The starting design was a 92-residue minibinder that laid its four-stranded sheet against an Asp23/Gls24 family envelope stress response protein from a Chloroflexota bacterium. The target sequence may represent just one domain.

Target: MKDDTIHTQDTQTRATTDAYLTLTHRAVANFIVHVLRQHPAVLAIGQPATPITADDAWQAIQLPSITDVTVLVTMGAEVDLTAQRQLLQAELTQRLGNWLERPVAIIIHVTAVAPVV

Starting design: SEENRRLFAALREETRRLAAERGYELVKEEEEEEEGEAIYQEVMFHFRSASGKNLRIFIFYSSSYGEPEFASAESNRRFVESVIRRARAALQ

Folding the sequences together gives this model.
Amino acid sequence: MKDDTIHTQDTQTRATTDAYLTLTHRAVANFIVHVLRQHPAVLAIGQPATPITADDAWQAIQLPSITDVTVLVTMGAEVDLTAQRQLLQAELTQRLGNWLERPVAIIIHVTAVAPVV
Amino acid sequence: SEENRRLFAALREETRRLAAERGYELVKEEEEEEEGEAIYQEVMFHFRSASGKNLRIFIFYSSSYGEPEFASAESNRRFVESVIRRARAALQ
């Protein structure tokens, strides 16, 4: 009979109900997508680009931790890309920081520009 | 699954109830729901107490991924744990 104490990894990965908060990467990613969807200049995220309206768009959010977020963004043409990137970064920093009650580092990279049709 | 859809609804209802019991008023509730090949639901709550303390809770559910999940500040852990216990009890 194997010793149950050998399941240390399972203990860490099967943490109790509290693990929903510590394993909130998916929920945080979906929160970020929710905010991005409110900005009409944001058309898609990730590489390859996933439309911001896709229900799996959250998978393109890069979260090495819940306080360090990187988003690769496809922006609509005819916008001031520098200004829009700065606005998105500031808004996400403020809203996510308020939601988590801690400082967050947000990096927005504009990786593509597409026409808005 | 249907059990997880009922759990999402219960979590949403118990979040409202517990917040009210703790003296919070609802400032804003944003909901998004999509139905297609997978069912997707989310709700963002912002509550505020009479003293101006904020309580912000995001609940996300996708039939593709399992049980509903929360995003909130660590300071809200006990609140979220209470909501989960109440919601599961309500489903028994």

The binder's M44, F58 and F60 covered the target helix carrying R26, N30, F31 and H34. Around them, its E30 and E42 hydrogen-bonded to target H34, and its E69 formed a salt bridge with target R26. Binder R56 and the loop around A73 met the target's N98 to E101 stretch, while the binder's second helix reached target D18 and L21.

All structures and binding effects here were computed, and none was measured. Each design was made from the template, meaning the best design so far, and compared with it.

## Design 1: E69R

The E69R change seemed to hurt predicted binding. On the binder's fourth strand, E69 had lain against target R26 and paired with its charge. With arginine there, the binder could no longer be placed reliably, probably because an attraction had become a repulsion between positive charges. The starting design remained the template.

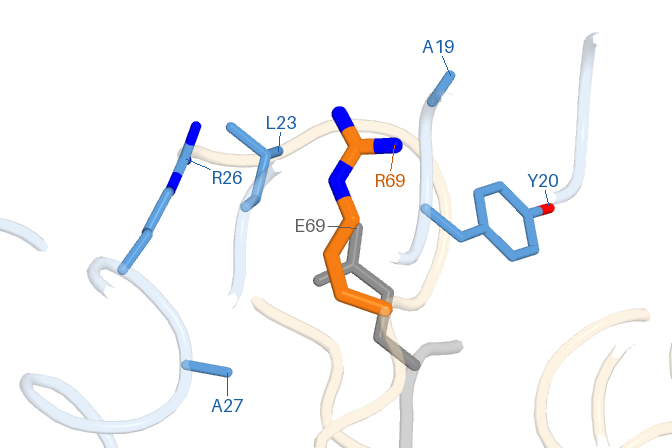
E69R near target Y20, R26 and A27, with the old side chain in gray, the new one in orange and target residues in blue. Only one of the repeated predictions is pictured each time, with dashes for its possible hydrogen bonds; the description keeps to bonds found in a majority of the models.

## Design 2: E42I/R56S/A71R/E74Q

Here's what E42I/R56S/A71R/E74Q did to this binder: it lowered predicted affinity. Binder E42 had hydrogen-bonded to target H34, R56 had rested on target N98 and W99, and A71 had fitted against target A27 and V28. Binder E74 had no steady partner. Isoleucine cannot make that hydrogen bond, serine has little reach, and arginine needs far more room than alanine. Any of these might explain why no dependable pose emerged.

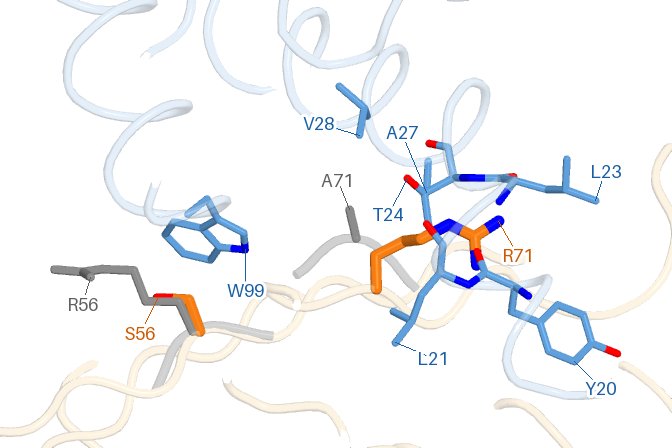
A71R and R56S overlaid on the template's pose, near target A27, V28 and W99.

## Design 3: E67D

E67D was about binding-neutral in the prediction. The binder's loop glutamate had hydrogen-bonded to target Y20, whereas the shorter aspartate only grazed target D18. Elsewhere, binder R56 gained a hydrogen bond to the backbone of target N98. The Y20 bond was apparently dispensable, or the new one made up for it. The template stayed as it was.

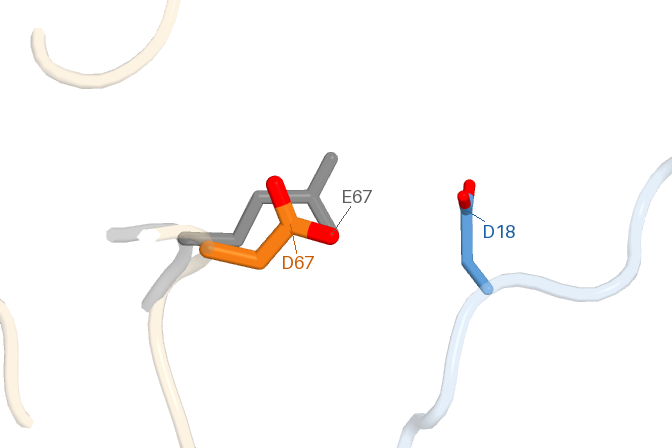
E67D near target D18, with the old binder overlaid on the new pose.

## Design 4: F45Y/F58A/A73K

F45Y/F58A/A73K was flagged for a predicted loss of affinity. Binder F58, on the third strand, had covered target N30 and F31, and alanine removed that ring. Binder A73 had sat against target L100 and E101, with a backbone-to-backbone hydrogen bond to W99, while binder F45 only brushed W99. The variant had no trustworthy pose. Losing the central ring is a plausible cause, though a long lysine could also have disturbed the loop.

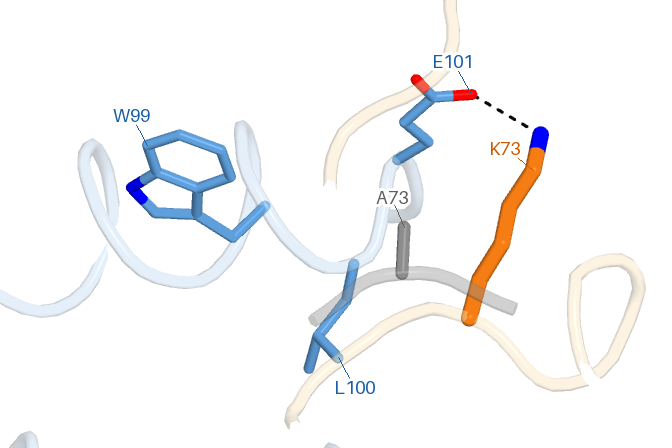
A73K beside target W99, L100 and E101.

## Design 5: E30V/Y40T/F70R/A71M

The E30V/Y40T/F70R/A71M change appeared to weaken modelled binding. Binder E30 and Y40 had hydrogen-bonded to target H34 and N30, respectively. Valine has no polar group, and threonine reaches much less far than tyrosine. On the fourth strand, arginine replaced a ring that skimmed target Y20, L21, T24 and A27, and methionine added bulk facing target A27 and V28. The placement became uncertain, with no single substitution clearly responsible.

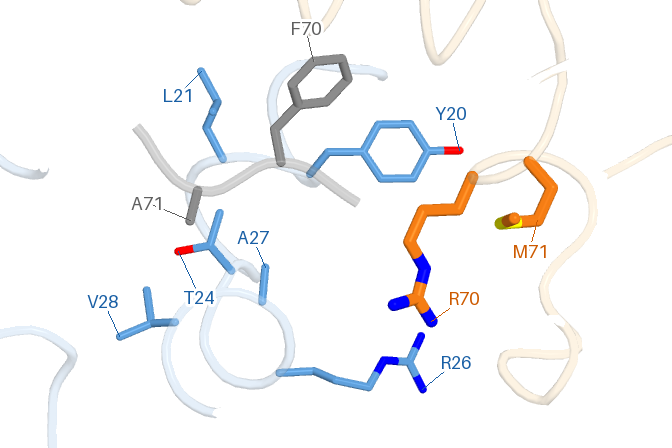
A71M and F70R overlaid on the template's pose, near target Y20, T24, A27 and V28.

## Design 6: Y40T/R56L/S72I/A73R

Y40T/R56L/S72I/A73R lowered the binder's expected affinity. Besides removing the tyrosine that bonded to target N30, it changed the binder's positions 56, 72 and 73, which together had faced target N98 to E101. Leucine and isoleucine might seem suited to the target's W99 and L100, and arginine to its E101, yet no convincing complex resulted. Matching chemistry may not have been enough where the backbones came so close.

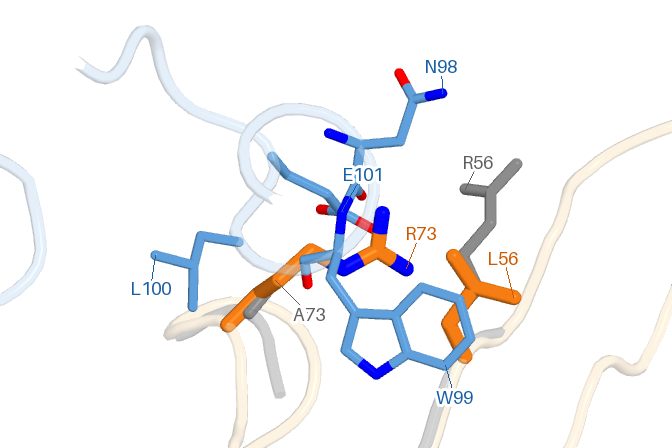
A73R and R56L overlaid on the template's pose, beside target N98, W99, L100 and E101.

## Design 7: F60M/E69R/R77F

F60M/E69R/R77F was a loss for predicted binding. Binder F60 had lain over target R26 and N30, and R77, on the second helix, had formed a salt bridge with target D18 and leaned on L21. The pose became unreliable. Because E69R had done that by itself, this design said little about methionine at 60 or phenylalanine at 77.

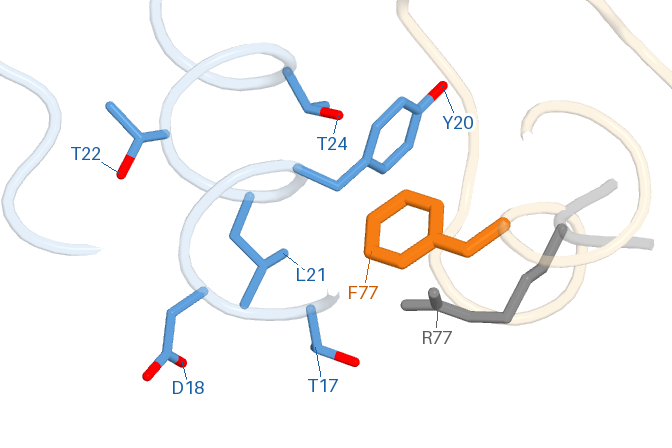
R77F near target D18, Y20 and L21.

## Design 8: S72D

The flag on S72D was a computed drop in affinity. The binder's loop serine had made only glancing contact with target W99 and L100, yet replacing it left the binder without a well-defined position. Aspartate may have been costly to hold beside those nonpolar side chains, or it may have altered the loop. Even a marginal contact position could evidently be sensitive.

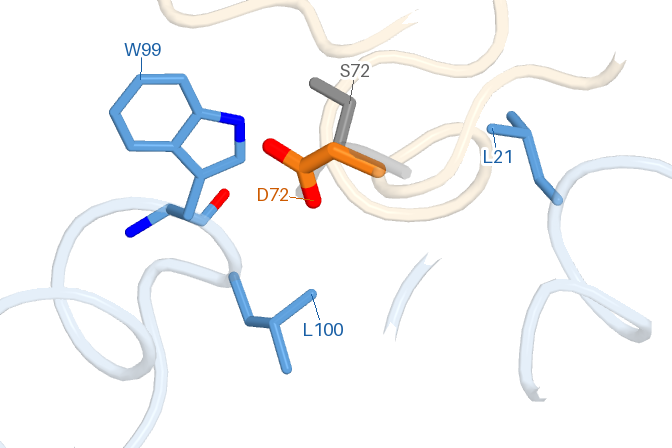
S72D overlaid on the template's pose, near target L21, W99 and L100.

## Design 9: E67Q/E69Y/R77F

The E67Q/E69Y/R77F change seemed to hurt binding in the model. Glutamine could in principle have kept binder E67's hydrogen bond to target Y20, but tyrosine and phenylalanine could not keep the salt bridges to target R26 and D18. No credible pose was found. This fitted a need for negative charge at binder position 69, without isolating it.

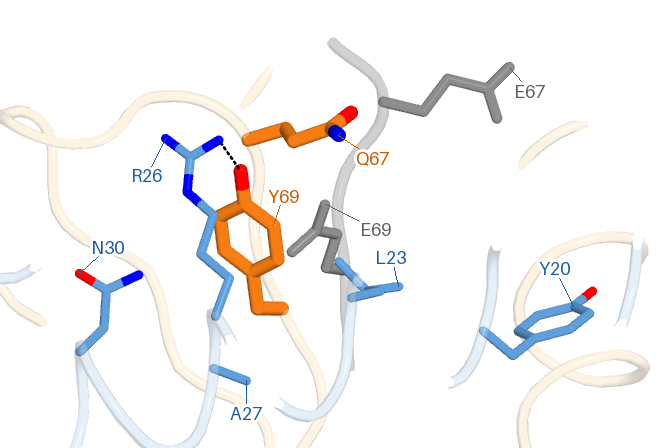
E69Y and E67Q near target Y20, R26 and N30.

## Design 10: M44R/S72V/R77N

Here's what M44R/S72V/R77N did: it reduced computed affinity. Binder M44, on the second strand, had nestled against target F31, H34 and W99, and arginine brought a charge to that largely aromatic patch. Valine added a branched side chain near target W99 and L100, and asparagine gave up the salt bridge to target D18. The docking became doubtful, perhaps through the charge at 44, though the effects could not be separated.

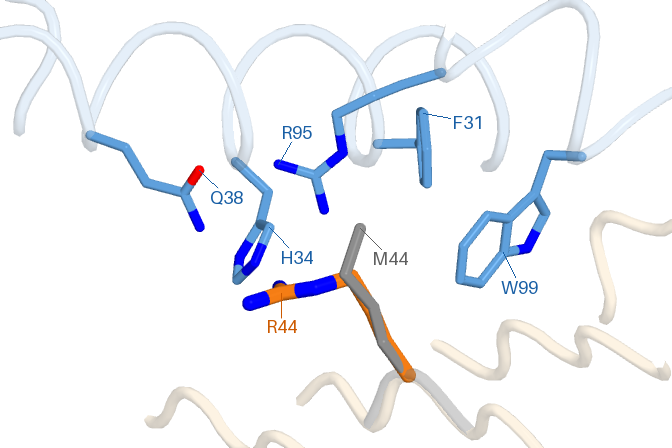
M44R overlaid on the template's pose, near target F31, H34, R95 and W99.

## Design 11: P68A/S75N/I84T

P68A/S75N/I84T was a loss for modelled binding. Binder S75 had hydrogen-bonded to target E101, but I84 only grazed target Y20 and P68 had no steady contact. These modest contacts did not readily explain why the pose became uncertain. Proline restrains a loop and isoleucine can support a helix's packing, so the binder's own shape may have suffered.

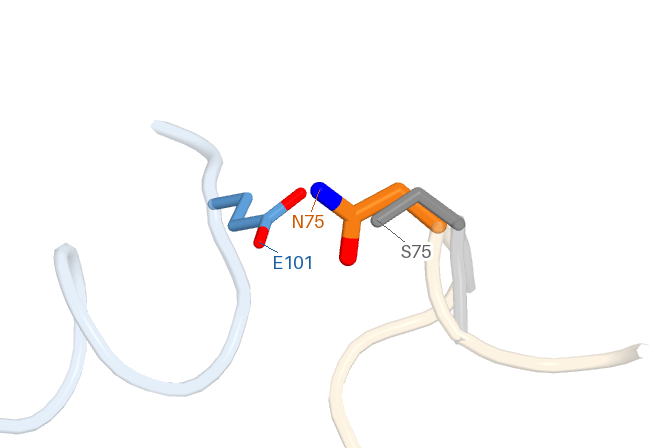
S75N overlaid on the template's pose, beside target E101.

## Design 12: F45R/N76K/R77D

F45R/N76K/R77D drew a flag for lower predicted affinity. Binder F45 and N76 had been at the fringes of target W99 and E101, respectively, and both became long, positive residues. Aspartate at 77 turned the partner of target D18 into a like charge. The complex could not be modelled with confidence, and the three substitutions left the cause open. The starting design was still the template.

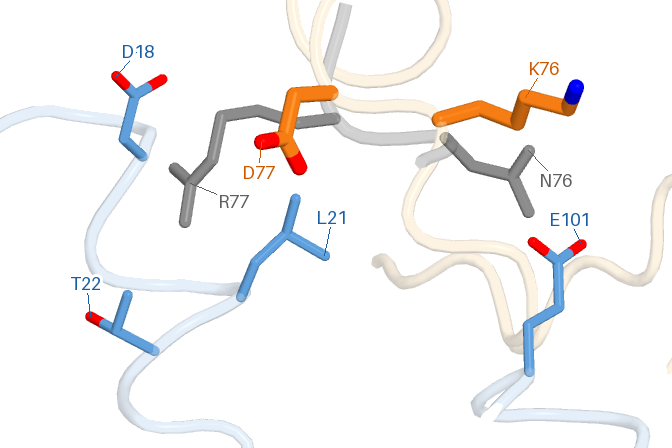
R77D and N76K overlaid on the template's pose, near target D18, L21 and E101.

## Design 13: E35D/F60H/R77E

The E35D/F60H/R77E change seemed to help predicted binding. Binder H60 stayed against target N30 but gave up the phenylalanine's contact with R26. Binder E77 lost the contacts with target D18 and L21 and merely skimmed Y20, while loop position 35 had no steady partner before or after.

The pose shifted, and binder R56 and Y65 gained hydrogen bonds to the target's N98 backbone and N30, respectively. The D18 salt bridge was therefore not essential in this combination. This design became the template.

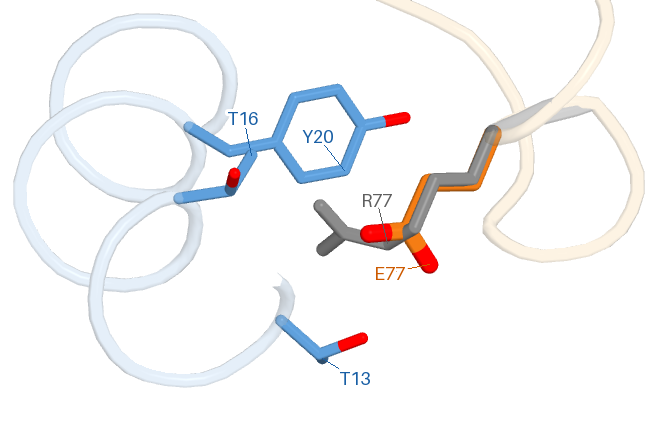
R77E near target T13, T16 and Y20, with the old binder overlaid on the new pose.

## Design 14: H60F

Here's what the H60F reversal did to the new template: it lowered predicted affinity. Phenylalanine spread over target R26, A27 and N30, where histidine had touched only N30. However, the hydrogen bonds from binder S64 to target D55 and from binder Y65 to target N30 disappeared. The smaller, polar ring probably let the neighboring loop settle better. This isolated histidine as the better of the two in this template, and it stayed.

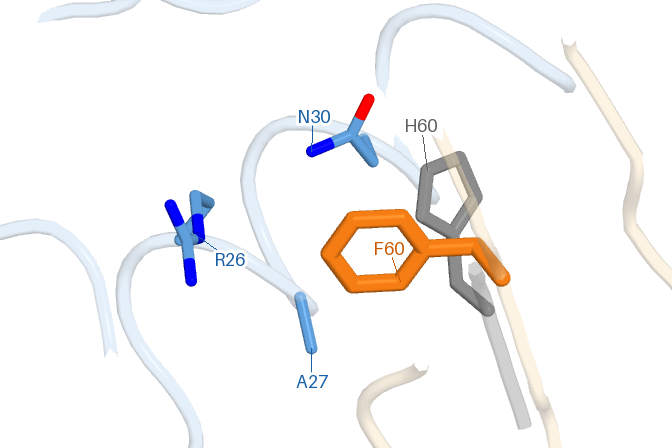
H60F beside target R26, A27 and N30.

## Design 15: M44Y

M44Y was a large gain for predicted binding. The binder's tyrosine kept the methionine's contacts with target F31 and H34 but not W99, and the pose shifted again. Binder E30 regained its hydrogen bond to target H34, E32 came against the same histidine, and Y40 reached target T53. In exchange, the binder lost Y65's bond to target N30, A71's contact with target A27 and A73's backbone bond to target W99.

A rigid aromatic ring plausibly suited the F31 and H34 surface better than a flexible chain, though the gain may have owed much to the reseating. Y44 joined the template.

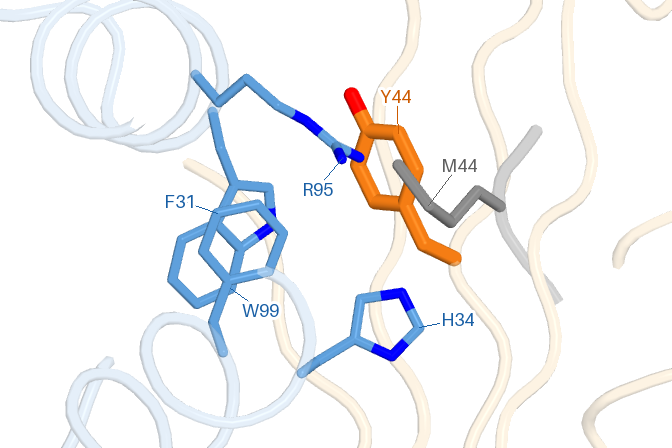
M44Y among target F31, H34, R95 and W99.

## Design 16: E32L/A38R/H46N/Y65N

E32L/A38R/H46N/Y65N was flagged for a predicted affinity gain. On the first strand, binder L32 lay against target H34 and Q38, where glutamate had met H34 and R37. Binder R38 kept alanine's contact with target D55 and brought a complementary charge, although no salt bridge appeared. Position 46 stayed clear of the target. Binder N65 still touched target R26 but gave up the tyrosine's hydrogen bonds to W58 and Q59.

Elsewhere, binder H60 gained a hydrogen bond to target N30, and S63 and the S64 backbone bonded to target D55, while Y40 lost its bond to target R37. The smaller residue at 65 may have let the loop close on D55, but no substitution was tested separately. All four entered the template.

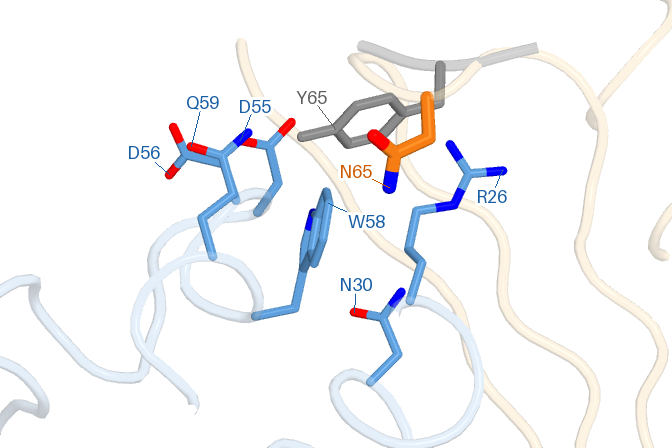
Y65N near target R26, D55, W58 and Q59.

## Design 17: E42M

The E42M change seemed to hurt predicted binding severely. In this template, binder E42 lay against target H34, hydrogen-bonded to it and formed a salt bridge with target R37. Methionine offered similar length but neither polar interaction, and no reliable pose remained. The carboxylate itself was probably what this site needed, so E42 stayed.

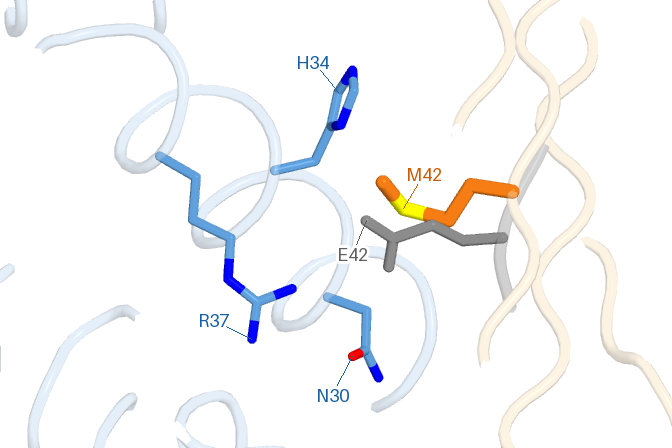
E42M beside target N30, H34 and R37.

## Design 18: E42Y/S64A/E69K/E81P

Here's what E42Y/S64A/E69K/E81P did: it sharply lowered expected affinity. Tyrosine removed the charge that paired with target R37, and alanine removed the hydroxyl bonded to target D55. Lysine reversed binder E69, which by now engaged target N30 as well as R26 and A27. Proline, which tends to disrupt helices, replaced a glutamate resting on target L21. The binder had no convincing placement, in line with the single substitutions at 42 and 69, and the template was kept.

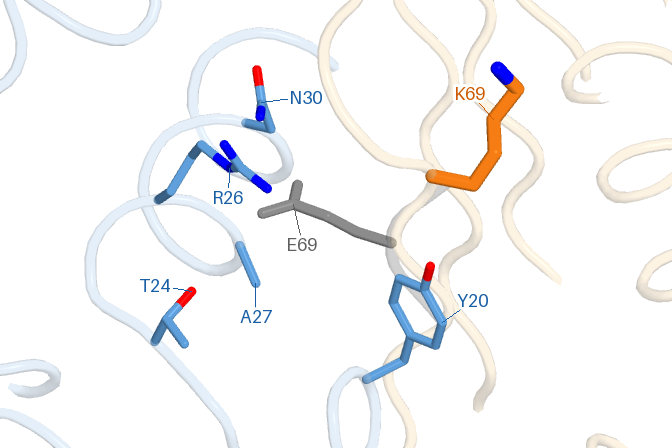
E69K overlaid on the template's pose, near target R26, A27 and N30.

## The best design and what the target favors

Design 16 was the best overall, with a confidently modelled interface and far better predicted binding than the start. It carried E32L/E35D/A38R/M44Y/H46N/F60H/Y65N/R77E.

Final design: SEENRRLFAALREETRRLAAERGYELVKEEELEEDGERIYQEVYFNFRSASGKNLRIFIHYSSSNGEPEFASAESNERFVESVIRRARAALQ

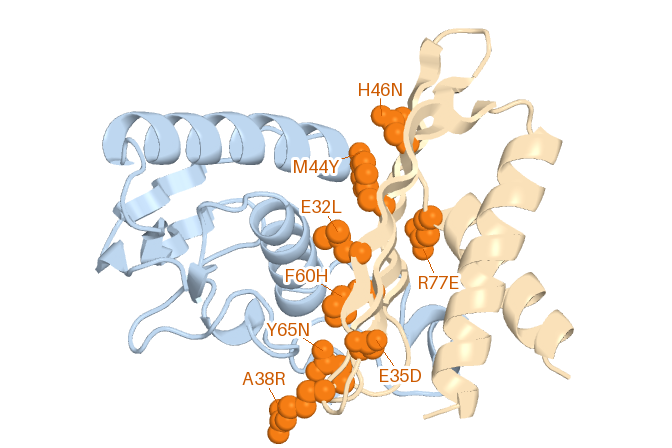
The final complex, with the target in pale blue, the binder in pale orange and side chains that differ from the start as orange spheres.

The predictions favored an aromatic center bordered by well-placed polar groups. The clearest preferences in the binder were tyrosine at 44 against target F31 and H34, histidine at 60 against target N30, and glutamates at 42 and 69 facing target R37 and R26. Binder F58 completed the center, though it was never changed alone.

Support at the edges was less directly tested. Binder E30 engaged target H34, Q38 and R95, with L32 alongside, and binder R56 met target N98 and W99. The binder's R38, Y40 and serines 62 to 64 gathered around target D55, while its small residues at 71, 73 and 75 fitted along target W99 to E101.

The predictions argued against removing the carboxylate at binder position 42, putting a positive charge at 69, placing aspartate at 72 or restoring phenylalanine at 60. Bulky residues at 71 and 73 were also suspect, though only tried in combinations. What this target appeared to want most was aromatic cover for F31 and H34, polar partners for N30 and D55, and negative charges opposite R26 and R37.